Engineer: The target is the FAD-binding PCMH-type domain of Arabidopsis thaliana cytokinin dehydrogenase 7: NCVKPLAVVRPVGPEDIAGAVKAALRSDKLTVAARGNGHSINGQAMAEGGLVVDMSTTAENHFEVGYLSGGDATAFVDVSGGALWEDVLKRCVSEYGLAPRSWTDYLGLTVGGTLSNAGVSGQAFRYGPQTSNVTELDVVTGNGDVVTCSEIENSELFFSVLGGLGQFGIITRARVLLQPA

The starting design is a 76-residue minibinder: SIPTLEEIIKNYARGLKQSNLTARQKFDKLMEFRDDVLAVIREEYAEAGDPARGEEVVAEMMEVFAEENGKVFSSN

A model of the two together, with the target as the first chain:
Amino acid sequence: NCVKPLAVVRPVGPEDIAGAVKAALRSDKLTVAARGNGHSINGQAMAEGGLVVDMSTTAENHFEVGYLSGGDATAFVDVSGGALWEDVLKRCVSEYGLAPRSWTDYLGLTVGGTLSNAGVSGQAFRYGPQTSNVTELDVVTGNGDVVTCSEIENSELFFSVLGGLGQFGIITRARVLLQPA
Amino acid sequence: SIPTLEEIIKNYARGLKQSNLTARQKFDKLMEFRDDVLAVIREEYAEAGDPARGEEVVAEMMEVFAEENGKVFSSN
Repeated sequence: NCVKPLAVVRPVGPEDIAGAVKAALRSDKLTVAARGNGHSINGQAMAEGGLVVDMSTTAENHFEVGYLSGGDATAFVDVSGGALWEDVLKRCVSEYGLAPRSWTDYLGLTVGGTLSNAGVSGQAFRYGPQTSNVTELDVVTGNGDVVTCSEIENSELFFSVLGGLGQFGIITRARVLLQPA
Repeated sequence: SIPTLEEIIKNYARGLKQSNLTARQKFDKLMEFRDDVLAVIREEYAEAGDPARGEEVVAEMMEVFAEENGKVFSSN
């Protein structure tokens, strides 16, 4: 789609994104759309005459491997919504011998974008949906609130954002389950 | 009297919302239904020799599914 935004925001963190959303709310008709790695996160909802948030500047904001509590501690990585799957995969494999449990065929897509599409970008997930392997999200909502959500906390937001094409918020961090590579 | 594809999607989502399924079960069923619908659209347009139009229709239905996804999990 050939659209011309009013402005492009290159955020440092979620507060910059929240600020952009709040500014758009004051304008009455100004829309906000996220973009990653030159691809629209939701190509149908481009911000014509509105604000585009370029998520690539946040790509390095989160990369932290950890383990869920329990007997056979399940590994996870906290990654930025603006991170590319190819970078996440490369680092998890090379640094930890771990890999996400599922991925898209196009590794040049962002974590936030693929989760917002719930894995429909013209490619089928090979090992099951990515949305079954994400346990927690940070989201900037349409009101400009920064909210942490999961299946058990703010679950309406969690399930709405997954597959919501950005209509319910912009994903800034995702906790992705890992397996041995 | 034949429902549109959009009406079919909305009716399915309404049924999920009204069901006693868990939120996870509702989400999984809606995504599964979405993937089935999109696959049919792609197959039909590929058979018609117009896969580019098929992708446009897919994009349109993705928007419908995203809207319905929000309604399924709304507490109102």

Where do they meet?

Analyst: All structures and binding effects here are computed predictions, not measurements. The binder uses helices 2 and 3. Its A23, R24, F27 and F73 gather around target F159, and R24 forms a salt bridge with target E151. Binder L38 and M62 lie against target V120, in a loop, while binder A66 meets target G164 and L165. Two binder side chains hydrogen-bond to the target's backbone: R34 at N117 and A118, and N69 at F159, S160 and L162.

Engineer: What does N69H do?

Analyst: It probably underperforms in silico, so the start remains the working design. Histidine keeps the backbone hydrogen bonds of this helix 3 position and adds contact with target S160 and G163. Binder D28 and M31 reach target Y127, but binder A66 loses target G164 and L165. The larger ring may ease that part of the helix away.

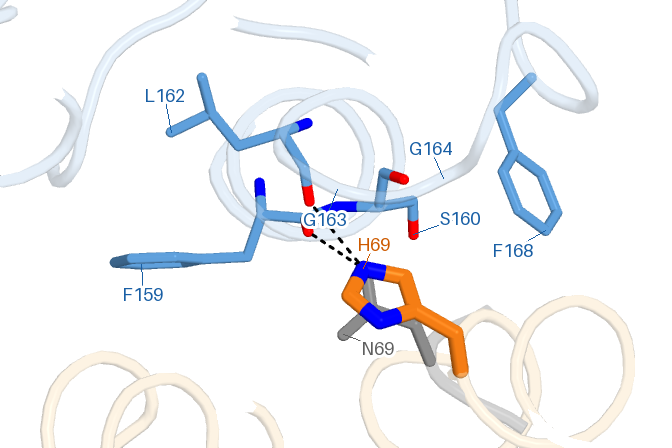
N69H, with the old side chain gray, the new one orange, and target residues including F159, S160 and L162 blue. Dashes in these pictures mark polar contacts in a single prediction; the discussion ignores those that don't recur across predictions.

Engineer: And E47A+G70A?

Analyst: The mutant performs about the same in silico and is set aside. Position 47, in helix 2, has no lasting target contact with either side chain. In helix 3, G70 only grazes target S160 and F168, whereas alanine rests its methyl group against F168. Binder N69 loses its bonds to target S160 and L162, so gains and losses may cancel.

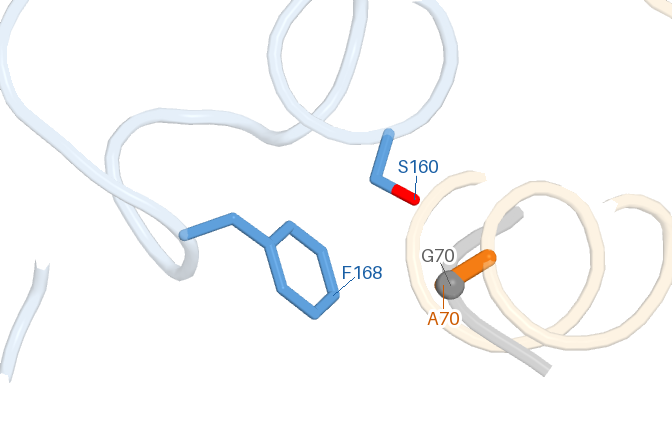
G70A beside target S160 and F168.

Engineer: How does R34H fare?

Analyst: It is predicted to destabilize the complex, so arginine stays. From helix 2, R34 bonds to the backbone of target N117 and A118 and leans on V120. Histidine merely brushes N117 and A118, probably because it is too short to donate the same hydrogen bonds. Binder N69 also loses its backbone bonds, and new contacts with target Y127 evidently do not compensate.

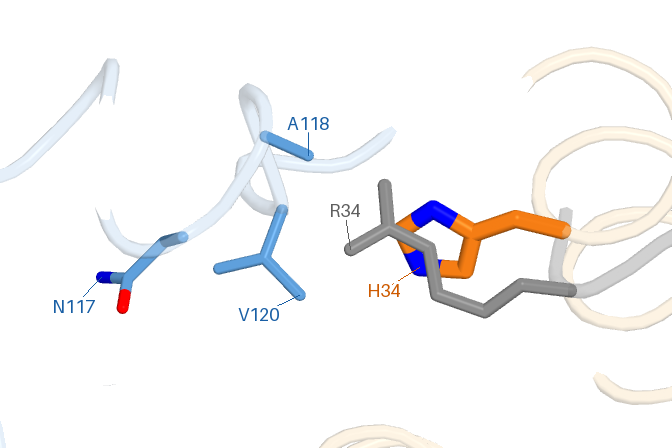
R34H with target N117, A118 and V120.

Engineer: What about E67L?

Analyst: This mutant outperforms the start in silico and becomes the working design. Glutamate on helix 3 hardly reaches target Q167, while leucine settles against it. A nonpolar side chain plausibly covers the glutamine's methylene groups without the cost of pulling water off a charge. The gain comes even though binder N69 loses its bond to target S160.

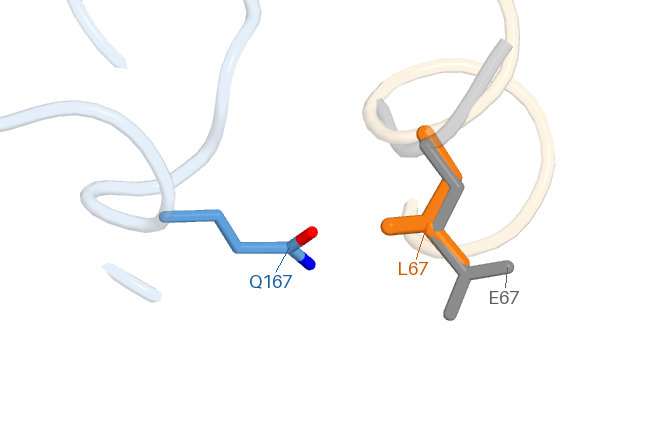
E67L next to target Q167.

Engineer: What happens with L30F+M61R?

Analyst: Predicted stability is essentially unchanged, and neither change is kept. Position 30 in helix 2 and position 61 in helix 3 make no persistent target contact before or after. A backbone hydrogen bond appears between binder A59 and target N42, without evident benefit.

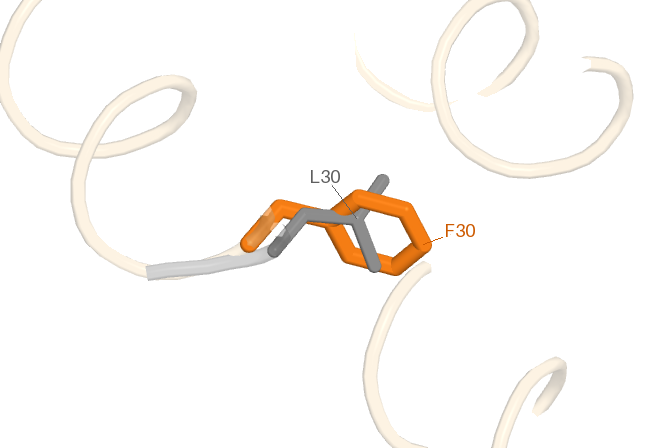
L30F, with no target residue near enough to draw.

Engineer: And G70A by itself?

Analyst: It comes out level in silico, so the working design keeps glycine. Alanine again turns a glancing contact into packing against target F168. Elsewhere, binder D36 gains a salt bridge to target R126, and binder N69 loses its bond to target L162. Alanine generally suits a helix better than glycine, but here that and the added contacts appear insufficient.

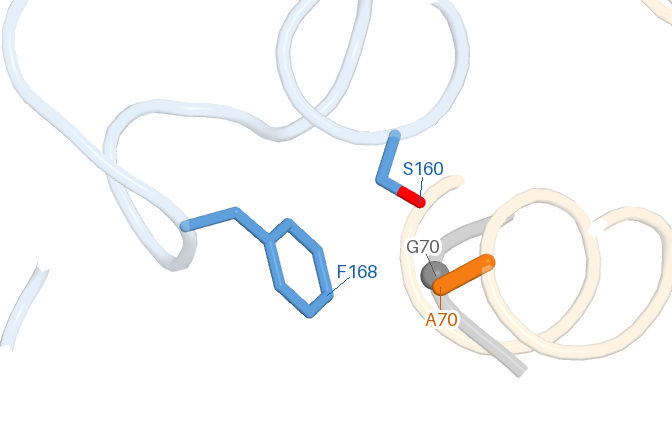
G70A alongside target S160 and F168.

Engineer: How about L30F+V40T+F65L?

Analyst: The mutant neither outperforms nor underperforms in silico, and it is not carried forward. Positions 30 and 40 in helix 2 and position 65 in helix 3 have no consistent hold on the target with old or new residues. Binder R24 and N69 lose bonds to the backbone of target T131 and L162, respectively, at no apparent net cost.

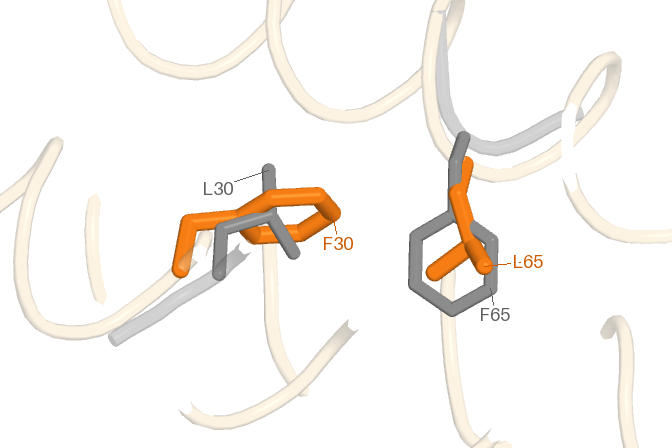
L30F and F65L, with no target residue close enough to show.

Engineer: What does E47A do alone?

Analyst: It underperforms in silico and is dropped. Neither residue at this helix 2 position steadily engages the target, and the differences elsewhere are gains: binder D35 meets target F125, and binder A59 meets target N42. The contacts do not explain the result.

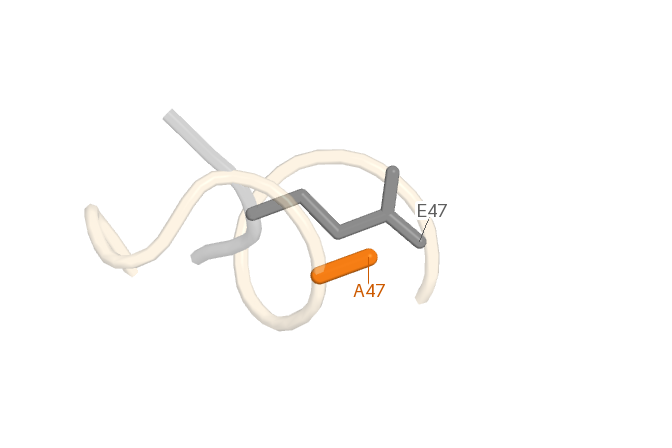
E47A, with no target residue within drawing range.

Engineer: And R34H+A66M?

Analyst: The pair is predicted to destabilize the complex greatly and is rejected. H34 touches target G119 in place of arginine's bonds to target N117 and A118. On helix 3, A66 fits against target G164 and L165, but methionine finds no stable contact. The binder shifts, its M62 leaves target L165, and its N69 loses backbone bonds. Methionine may be too bulky for so close an approach, though its effect is not isolated from R34H, which is already unfavorable alone.

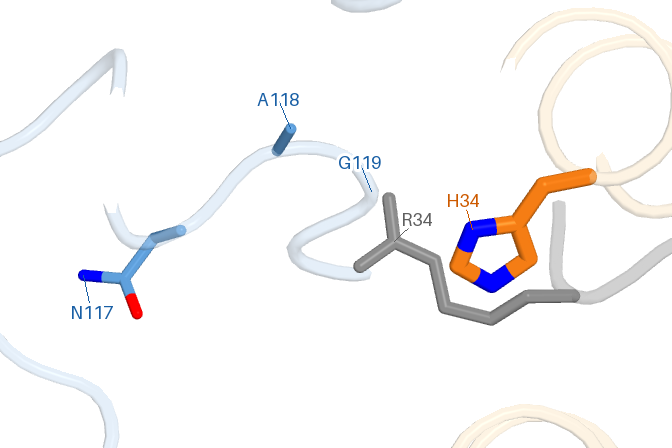
R34H near target N117, A118 and G119.

Engineer: What comes of M31N+R34H+F73Y?

Analyst: It underperforms by a wide margin in silico, leaving the working design as it is. Beforehand, binder M31 in helix 2 skims target A118, R34 holds the target loop's backbone, and F73 in helix 3 lies against target E156 and F159. The mutant cannot be placed reliably on the target, so its contacts are unknown. Losing arginine probably contributes, but the blame cannot be divided among the changes.

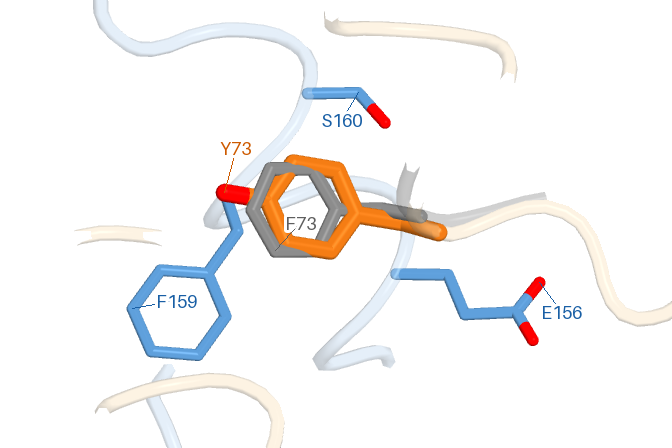
F73Y with target E156, F159 and S160.

Engineer: How does D28E+L30F+G70A do?

Analyst: It is predicted to stabilize the complex, and all three changes join E67L in the working design. In helix 2, E28 only grazes target S132, as aspartate does, and F30 has no regular target contact. A70 again meets target F168, while binder N69 loses its bond to target L162. Glutamate and alanine both favor helices more than the residues they replace, which might help. However, G70A alone and the earlier L30F mutants are neutral, and D28E is not isolated, so the credit belongs to the combination.

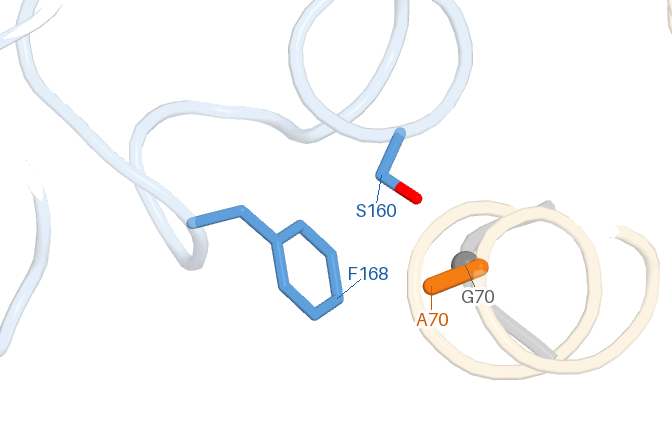
G70A shown with target S160 and F168.

Engineer: What about L38I?

Analyst: It makes no appreciable difference in silico, so leucine stays. In the working design, this helix 2 residue only lightly touches target V120, and isoleucine sits more firmly against it. Binder R42 and E63 gain hydrogen bonds to target S121 and Q167, respectively, while binder R24 loses its bond to target T131. Either branched hydrophobic residue seems adequate beside the valine.

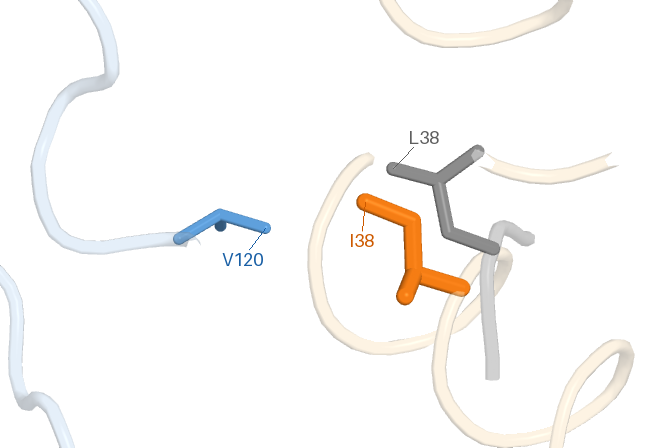
L38I beside target V120.

Engineer: And F73W?

Analyst: The change is predicted to destabilize the complex and is not adopted. Tryptophan on helix 3 contacts target E156 and F159, just as phenylalanine does. However, binder R24 loses contact with F159, despite gains elsewhere such as a hydrogen bond from binder E28 to target S132. The larger ring may disturb the way several binder side chains share F159.

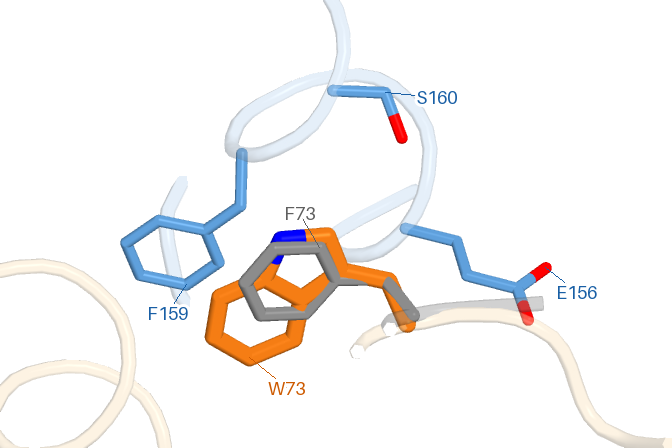
F73W with target E156, F159 and S160.

Engineer: What does A23F+A59L give?

Analyst: It slightly outperforms the working design in silico, and both changes are kept. In helix 2, A23 touches only target F159, whereas phenylalanine also reaches target S155. In helix 3, A59 has no dependable contact at this stage, while L59 hydrogen-bonds to target Q44 through its own backbone, so any effect of the side chain on that bond is indirect. Broader coverage near F159 is a plausible benefit, but either change could be responsible.

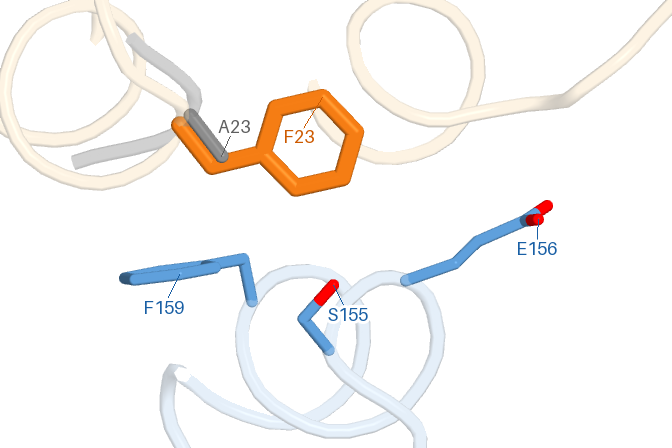
A23F near target S155, E156 and F159.

Engineer: Which design is best overall?

Analyst: The one carrying A23F+D28E+L30F+A59L+E67L+G70A. It far outperforms the start in silico, with moderate confidence in its predicted interface. Its sequence is: SIPTLEEIIKNYARGLKQSNLTFRQKFEKFMEFRDDVLAVIREEYAEAGDPARGEEVVLEMMEVFALENAKVFSSN

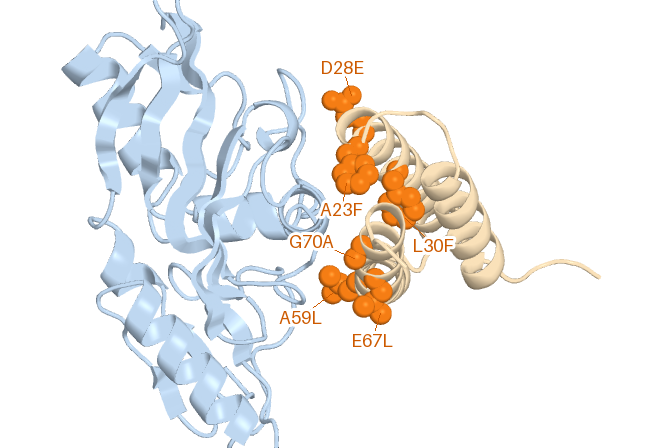
The whole final complex, with the target pale blue, the binder pale orange, and side chains that differ from the start as orange spheres.

Engineer: So what does this target want from a binder?

Analyst: The predictions favor a largely nonpolar cluster around target F159, built from binder F23, F27, F73 and R24, with R24 also pairing with target E151. They favor arginine at binder position 34, long enough to bond to the backbone of target N117 and A118, and hydrophobic residues at 38 and 62 against target V120.

Along helix 3, the favored design has small alanines at 66, against target G164 and L165, and at 70, against target F168. Its N69 bonds to the backbone of target F159, while that residue's other bonds come and go between models. Leucine is preferred to glutamate at 67, although its contact with target Q167 is not a steady feature of the final model. The other kept changes are supported only as groups.

The predictions argue against histidine at 34 and probably at 69, tryptophan at 73, E47A alone and, less certainly, bulk at 66. Extra contacts elsewhere are a poor guide by themselves, since several mutants gain them and still underperform in silico.